# Mutating a minibinder against a bacterial CheY-like protein

The target is a bacterial CheY-like chemotaxis protein.

Target sequence: MKKDQTILIINGNPTDLLVLIEDLKLWGFNLMIAHNGESGLQKAAQSNPDLILLDVRMPVMDGFEVCEKLKNNSETAGIPVIFIIADVHQTDKIKGLEMGAVDYITKSFQPDEVLARINRHLEINALRKQLEAQNAQLNNHQLKLVG

Starting binder: PSIVEELKELIKREFMLMFEIESEDLSDAFVDYVIAKRSGDEEALQKAAERFAKEYEKVIREEAQQ

Here is the predicted structure of the unmutated complex.
Amino acid sequence: MKKDQTILIINGNPTDLLVLIEDLKLWGFNLMIAHNGESGLQKAAQSNPDLILLDVRMPVMDGFEVCEKLKNNSETAGIPVIFIIADVHQTDKIKGLEMGAVDYITKSFQPDEVLARINRHLEINALRKQLEAQNAQLNNHQLKLVG
Amino acid sequence: PSIVEELKELIKREFMLMFEIESEDLSDAFVDYVIAKRSGDEEALQKAAERFAKEYEKVIREEAQQ
Repeated sequence: MKKDQTILIINGNPTDLLVLIEDLKLWGFNLMIAHNGESGLQKAAQSNPDLILLDVRMPVMDGFEVCEKLKNNSETAGIPVIFIIADVHQTDKIKGLEMGAVDYITKSFQPDEVLARINRHLEINALRKQLEAQNAQLNNHQLKLVG
Repeated sequence: PSIVEELKELIKREFMLMFEIESEDLSDAFVDYVIAKRSGDEEALQKAAERFAKEYEKVIREEAQQ
């Protein structure tokens, strides 16, 4: 099965980045990397990735601020965001979900669990886009009938 | 050109597509990491990962000062 889906990784902490890249490439995803929040916002708007993995703890612009800006921009608000959270920062998990991230992953998650979470949210987002397209078709059809 | 040299060039192209960062030191560390991973050389893998982390933080630090 060929993967055409693109994942943007916004990561200011390289400790686990290399392992994550290898796992995601093995699974067939196309990857883009942004090394800070500002670069991440630019790449998200320019490339419209299918999903964003977002490190919470970054200098200057942390992941919560990045997520807020993504959701406030209509061109990127629909992109599912999964936070990367350190195990010891449990309050970051709660805050991230309250800010509109769809999920989180931590360093303790096994690769299979990471893949399952990514695939679940890619599938949900694909179904949402399909439903939105069908609704737009129905509205357009009704306009043609009325005239 | 050797198979190893061809592999290194492919990995460098992949690095440029993913990162869009022009740093010879960072790209070299990434190449060393990928090769060590494929060969199972755990000592080389650890060394390349540490170099990559150092060079990555350097890139971040330099851009934060601009």

All the structures and changes in binding described here are computed predictions, not measurements.

## Design 1: E14A, M16L, M18V

Problem: Is the E14A, M16L, M18V variant predicted to outperform the starting binder?

Solution: No, it underperforms badly, with no reliable binding pose. Alanine gives up the salt bridge from binder Glu14, in helix 1, to target Lys25. Short, branched valine probably cannot replace binder Met18 against target Ile21 and Leu31, while binder Met16 has no steady contact to lose. The starting binder remains the working design.

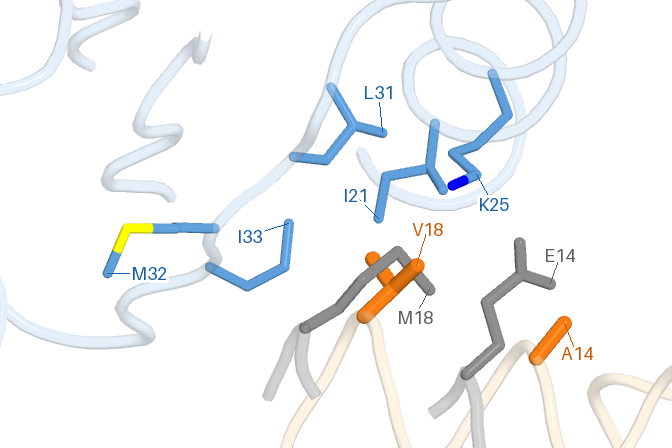
M18V and E14A near target Ile21, Lys25 and Leu31, with old side chains in gray, new ones in orange and target residues in blue. Here and below, any dashes link polar atoms that lie close in one sampled model; the discussion ignores those that don't recur across predictions.

## Design 2: Y33F, V34I, I60N

Problem: Are Y33F, V34I and I60N together harmful or helpful?

Solution: Harmful, the prediction suggests. In binder helix 2, Phe33 keeps the tyrosine's contact with target Leu18 but trades Glu22 for Val19, while Ile34 settles against target Glu22. In helix 3, polar Asn60 only grazes target Gly12, where isoleucine covers both Gly12 and His35. Binder Phe19 also loses target Leu17, Ile21 and a hydrogen bond to Lys43, so the cost may be spread around.

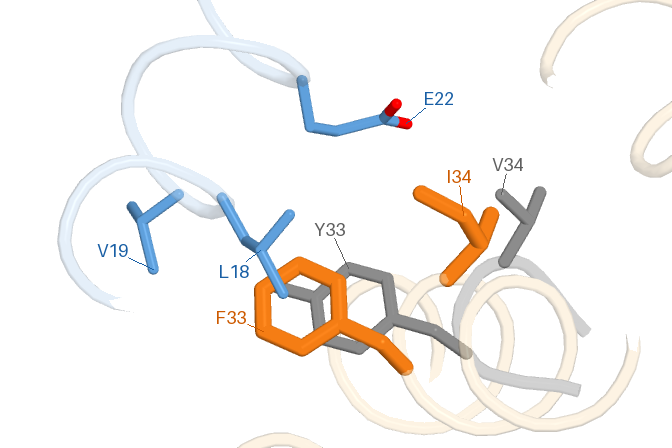
Y33F and V34I beside target Leu18, Val19 and Glu22.

## Design 3: F19M, Y33I, A53T

Problem: Does the variant with F19M, Y33I and A53T bind more tightly than the working design in the model?

Solution: No, far less tightly, and its placement is uncertain. Two binder rings disappear: Phe19, which lies on hydrophobic target Leu17, Ile21 and Ile33, and Tyr33, which covers target Leu18 and Glu22. Threonine also adds bulk where binder Ala53 meets target Pro14. Any of these could spoil the fit.

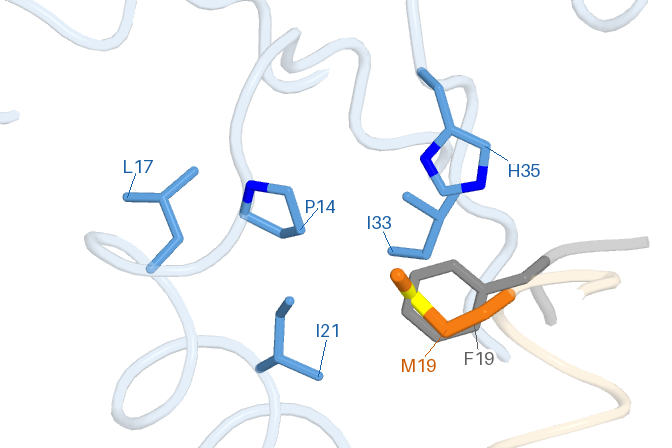
F19M with target Leu17, Ile21 and Ile33.

## Design 4: E14K, M18Y, V34Y

Problem: How do E14K, M18Y and V34Y affect predicted affinity?

Solution: It decreases sharply, and no convincing complex forms. Lysine puts a positive charge opposite target Lys25, where the binder had a salt bridge. A rigid tyrosine may not fit where binder Met18 nestles against target Ile21 and Leu31, its backbone hydrogen-bonded to target Ile33. Binder Val34, which only brushes target Glu22, becomes much bulkier too.

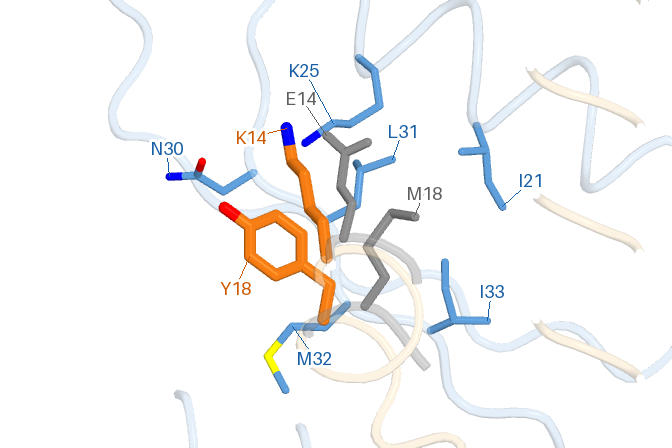
M18Y and E14K laid onto the working design's pose, near target Ile21, Lys25, Leu31 and Ile33.

## Design 5: I21V, F30Y

Problem: Is the I21V, F30Y variant expected to be a stronger or weaker binder than the working design?

Solution: Weaker. Binder Tyr30, in helix 2, keeps the phenylalanine's contact with target Leu18, reaches Ile21 and hydrogen-bonds to Glu22. But shortening the binder's loop residue Ile21 to valine nearly removes its contact with target His35, and binder Phe19 loses target Ile21 and Lys43. Those losses may outweigh the gains.

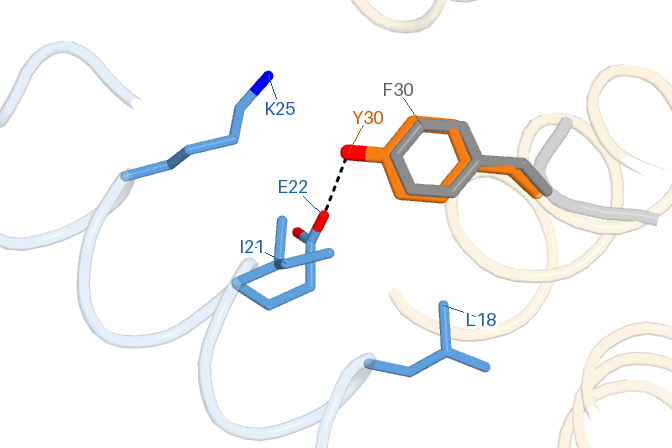
F30Y among target Leu18, Ile21, Glu22 and Lys25.

## Design 6: F19Y, E20D, A49V

Problem: Is the combination of F19Y, E20D and A49V predicted to enhance affinity, reduce it or leave it unchanged?

Solution: To reduce it. Binder Tyr19 keeps target Ile33 and picks up His35 but leaves Leu17 and Ile21, perhaps because a hydroxyl suits that greasy patch poorly. In the binder's loop, the shorter Asp20 loses glutamate's salt bridge to target Lys43. Binder Val49 makes fuller contact with target Leu18 than alanine does, evidently without compensating.

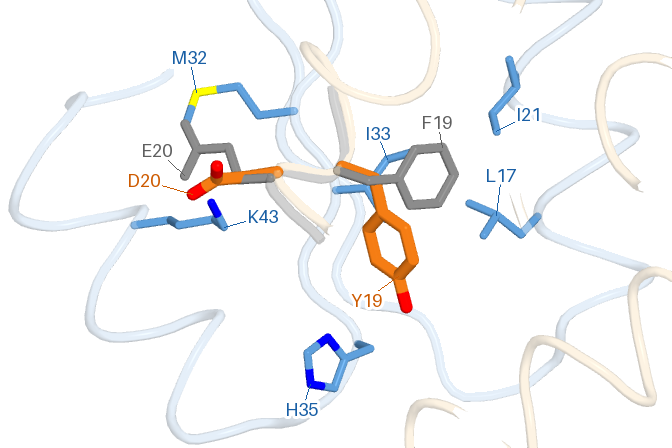
F19Y and E20D with target Leu17, Ile21, Ile33, His35 and Lys43.

## Design 7: I21M, Y56F, E63H

Problem: Should the I21M, Y56F, E63H variant outperform the working design?

Solution: No, it is predicted to underperform. Binder Phe56, in helix 3, still lies on target Pro14, Leu17 and His35, but lacks the hydroxyl that bonds Tyr56 to the backbone of target Asn11. Target His35 also loses its packing with binder residue 21 and its hydrogen bond with binder residue 63. Removing several specific contacts plausibly adds up.

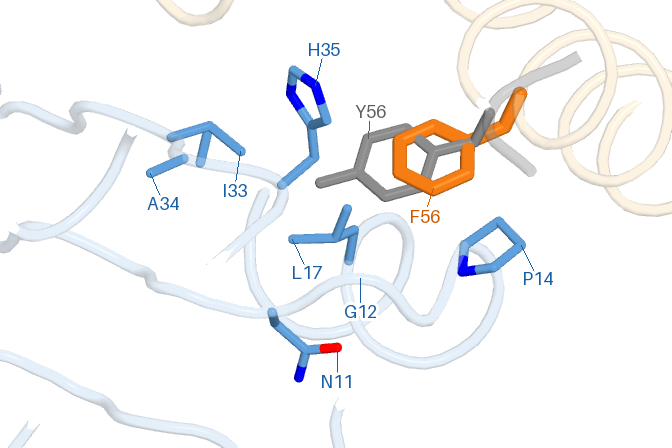
Y56F with target Asn11, Gly12, Pro14, Leu17 and His35.

## Design 8: Y33R, E57I

Problem: Do Y33R and E57I harm or help predicted binding?

Solution: They harm it severely, leaving no dependable pose. Arginine might seem a natural partner for target Glu22, but it removes the ring that binder Tyr33 lays on target Leu18. Branched isoleucine may also sit awkwardly where binder Glu57 touches target Pro14. The two effects cannot be separated.

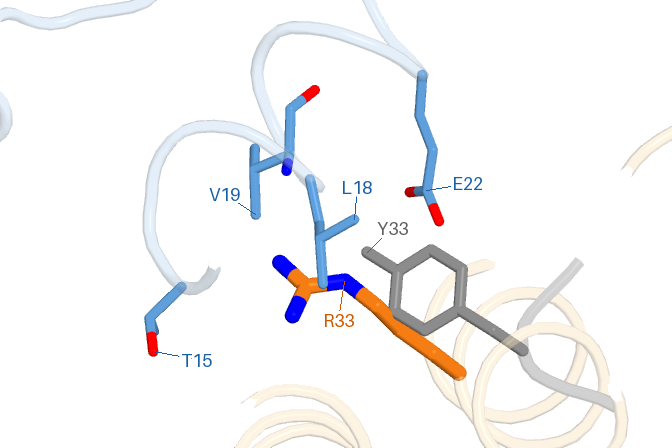
Y33R near target Leu18, Val19 and Glu22.

## Design 9: A53L, V59I

Problem: Is the A53L, V59I variant modelled to bind more tightly than the working design?

Solution: No, much less tightly, with no settled position on the target. Binder Val59 only skims target His35, and isoleucine is a modest change. Leucine is a big step up from binder Ala53, which already touches target Pro14. Crowding there is the likelier cause, and would fit the A53T variant too.

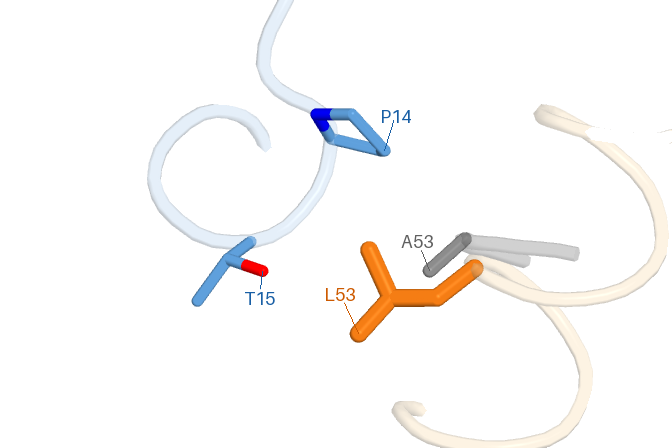
A53L beside target Pro14 and Thr15.

## Design 10: E14I, A53V, E63D

Problem: What do E14I, A53V and E63D do to computed affinity?

Solution: It drops steeply, and the binder cannot be placed reliably. Binder Ile14 cannot form a salt bridge with target Lys25, and Val53 again adds bulk against target Pro14. Binder Asp63 keeps glutamate's charge but may not reproduce its hydrogen bond to target His35. All three are suspects.

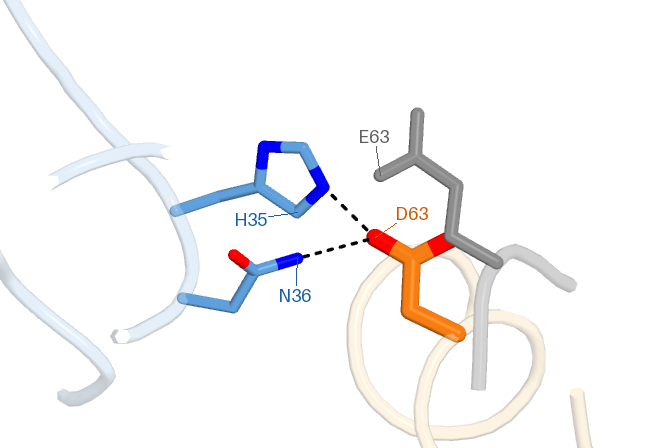
E63D near target His35 and Asn36.

## Design 11: E14Q, F19L

Problem: Do E14Q and F19L make a stronger or weaker binder in the prediction?

Solution: A far weaker one, without a trustworthy pose. Glutamine preserves the shape of binder Glu14 but not the charge that attracts target Lys25. Leucine stays hydrophobic but offers less surface than binder Phe19 to target Leu17, Ile21 and Ile33. Charge, ring shape or both seem to matter.

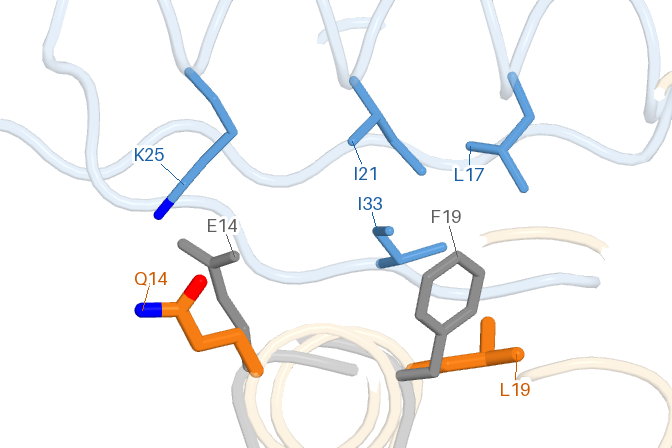
F19L and E14Q with target Leu17, Ile21, Lys25 and Ile33.

## Design 12: M18Q, F19L

Problem: Is the M18Q, F19L pair affinity-enhancing, affinity-reducing or neutral?

Solution: Strongly affinity-reducing, by prediction, with no clear binding mode. Glutamine brings a polar amide to where binder Met18 meets target Ile21 and Leu31, and the neighbouring Phe19 ring is gone. Binder Glu14 is intact this time, so its charge apparently cannot make up for a disrupted hydrophobic pair.

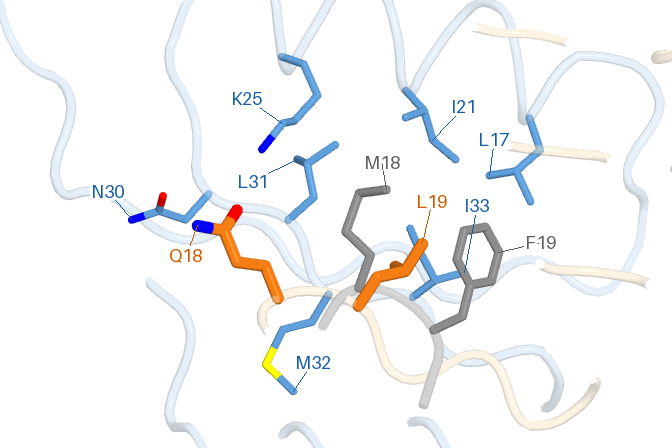
M18Q and F19L laid onto the working design's pose, with target Leu17, Ile21, Leu31 and Ile33.

## Design 13: E14L, I21V, E63D

Problem: Does the E14L, I21V, E63D variant outperform the working design in modelled binding?

Solution: No, it falls far short, and its pose is unresolved. Binder Leu14 offers target Lys25 no charge, while binder residues 21 and 63, both partners of target His35, are shortened. Every variant so far without an acid at binder position 14 has lost its pose, though each carries other mutations.

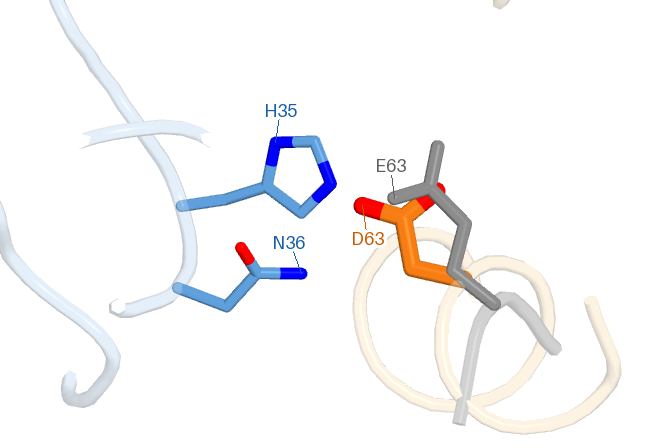
E63D laid onto the working design's pose, beside target His35 and Asn36.

## Design 14: E20G, Y33F, Q65A

Problem: Are E20G, Y33F and Q65A expected to be harmful or helpful?

Solution: Neither, apparently, and the working design stays. The pose shifts, with binder Phe33 on target Leu18 and Val19, and binder Phe19 moving from target Leu17 and Ile21 to Pro14. Binder residue 65 makes no steady contact either way. Glycine removes binder Glu20's salt bridge to target Lys43, so that bridge looks dispensable, at least in this pose. Y33F is also less likely to be the sole problem in design 2.

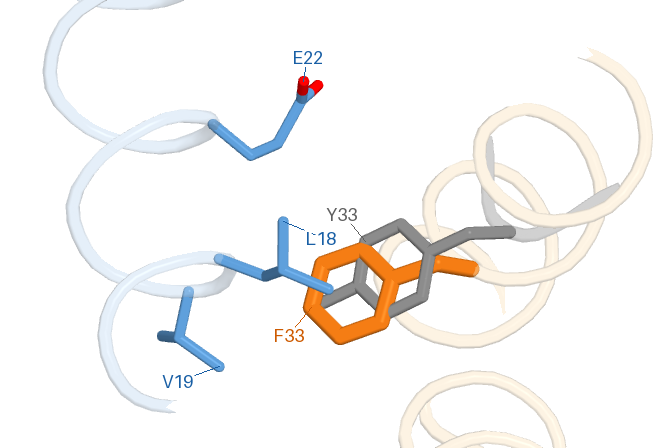
Y33F with target Leu18, Val19 and Glu22.

## Design 15: E9K, Y56L

Problem: With E9K and Y56L, is the binder predicted to hold the target more tightly?

Solution: No, far less tightly. Binder residue 9 has no steady target contact before or after. Binder Leu56 still touches target Pro14 and His35, but loses tyrosine's contact with Leu17 and its hydrogen bond to Asn11. Binder Phe52 also slips off target Leu17. The missing tyrosine is the likely cause, although the charge reversal could act indirectly.

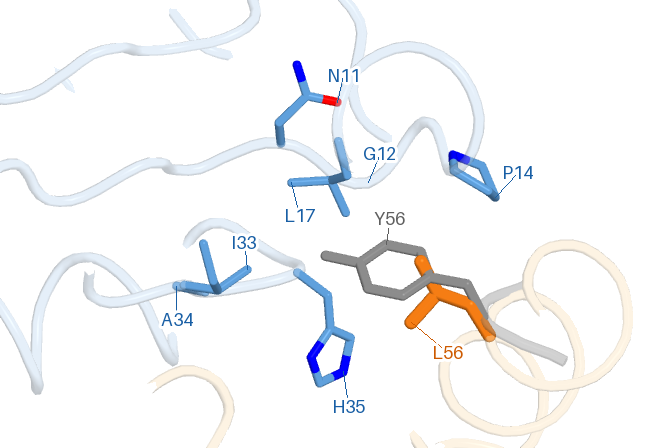
Y56L with target Asn11, Pro14, Leu17 and His35.

## Design 16: E14D, S23Y, F30Y

Problem: What is the predicted effect of E14D, S23Y and F30Y on affinity?

Solution: Affinity increases, and this becomes the working design, with all three mutations carried forward. Binder Asp14 keeps the salt bridge to target Lys25, Tyr30 stays on target Leu18, and Tyr23, in the loop, makes no steady target contact. Binder Phe19 and Phe52 actually lose target Leu17, so the contacts do not explain the gain. F30Y also appears in the weaker design 5 and cannot take the credit alone.

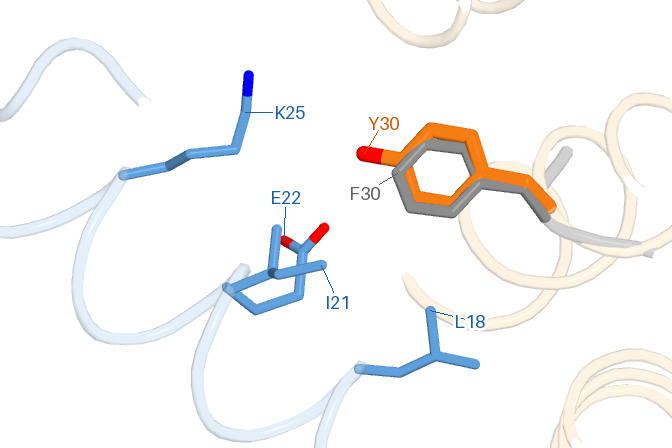
F30Y near target Leu18, Ile21, Glu22 and Lys25.

## Design 17: E57Y, E63S

Problem: Is the E57Y, E63S variant a stronger or weaker binder than the updated working design?

Solution: Stronger, the model predicts, and both mutations join the working design. Binder Tyr57 rests on target Pro14, which Glu57 by now only grazes; aromatic rings often pair well with proline. Binder Ser63 hydrogen-bonds to target His35, which Glu63 merely leans on in the preceding working design. Binder Phe19 also regains target Leu17. Either mutation could be responsible.

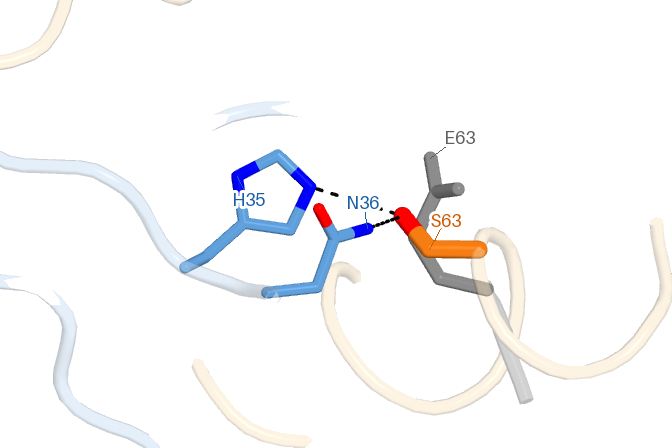
E63S beside target His35 and Asn36.

## Design 18: E24P, A64L, Q65A

Problem: Do E24P, A64L and Q65A enhance, reduce or preserve predicted affinity?

Solution: They reduce it greatly, and no credible pose emerges. Binder Glu24 and Gln65 have no steady target contacts, though proline could alter the start of helix 2. Binder Ala64 sits just within reach of target Val60, where leucine may be too large.

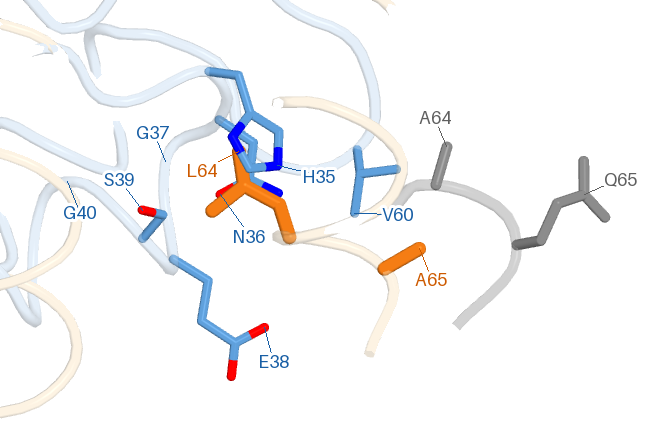
A64L and Q65A laid onto the working design's pose, near target His35, Asn36 and Val60.

## Design 19: I35M, A64L, Q65A

Problem: Is the I35M, A64L, Q65A variant computed to outperform the working design?

Solution: No, it underperforms by a wide margin. The pose shifts, and none of the mutated residues touches the target steadily. Binder Phe19 loses target Leu17 and Ile21, and binder Ile60 loses target Pro59. A64L and Q65A are shared with design 18, and since design 14 tolerates Q65A, suspicion falls on the leucine.

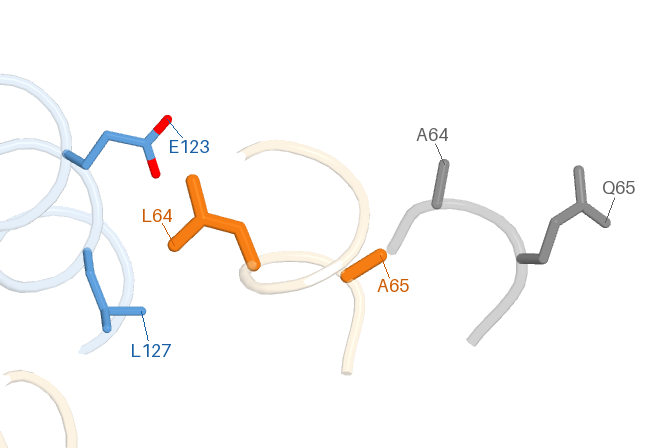
A64L and Q65A, with the old binder laid onto the new pose, and target Glu123 and Leu127.

## What the predictions favor

The best binder is design 17, carrying E14D, S23Y, F30Y, E57Y and E63S. It is predicted to bind far better than the starting binder, with a confidently modelled interface.

Final binder: PSIVEELKELIKRDFMLMFEIEYEDLSDAYVDYVIAKRSGDEEALQKAAERFAKEYYKVIRESAQQ

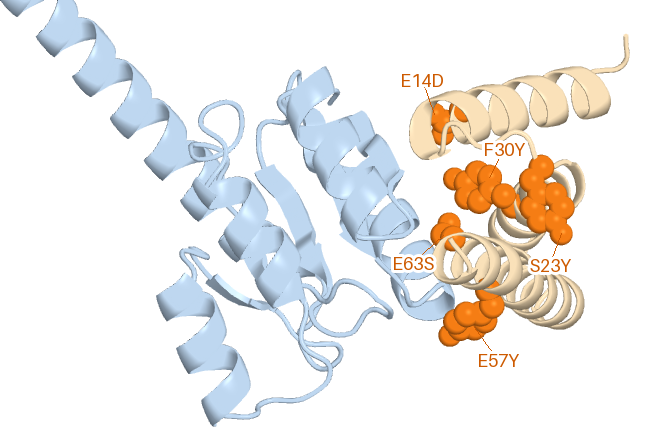
The final complex, with the target in pale blue, the binder in pale orange and side chains that differ from the start as orange spheres.

Because the mutations come in groups, preferences at single positions are inferences. In binder helix 1, the predictions favor an acid at position 14 facing target Lys25, Met18 against target Ile21 and Leu31, and Phe19 on target Leu17, Ile21 and Ile33. In helix 2, they favor aromatic rings at positions 30 and 33 over target Leu18, with binder Tyr33 and Lys37 supplying polar partners for target Glu22.

In helix 3, binder Phe52, a small Ala53, Tyr56 and Tyr57 gather around target Pro14, and Tyr56 also hydrogen-bonds to the backbone of target Asn11. Hydrophobic binder Ile60 covers target Gly12 and Pro59, while binder Ser63 offers target His35 a hydrogen bond.

The predictions argue against removing the binder's negative charge at 14, replacing Met18, Phe19 or Tyr56, giving up the ring at 33, or adding bulk at 53 or 64.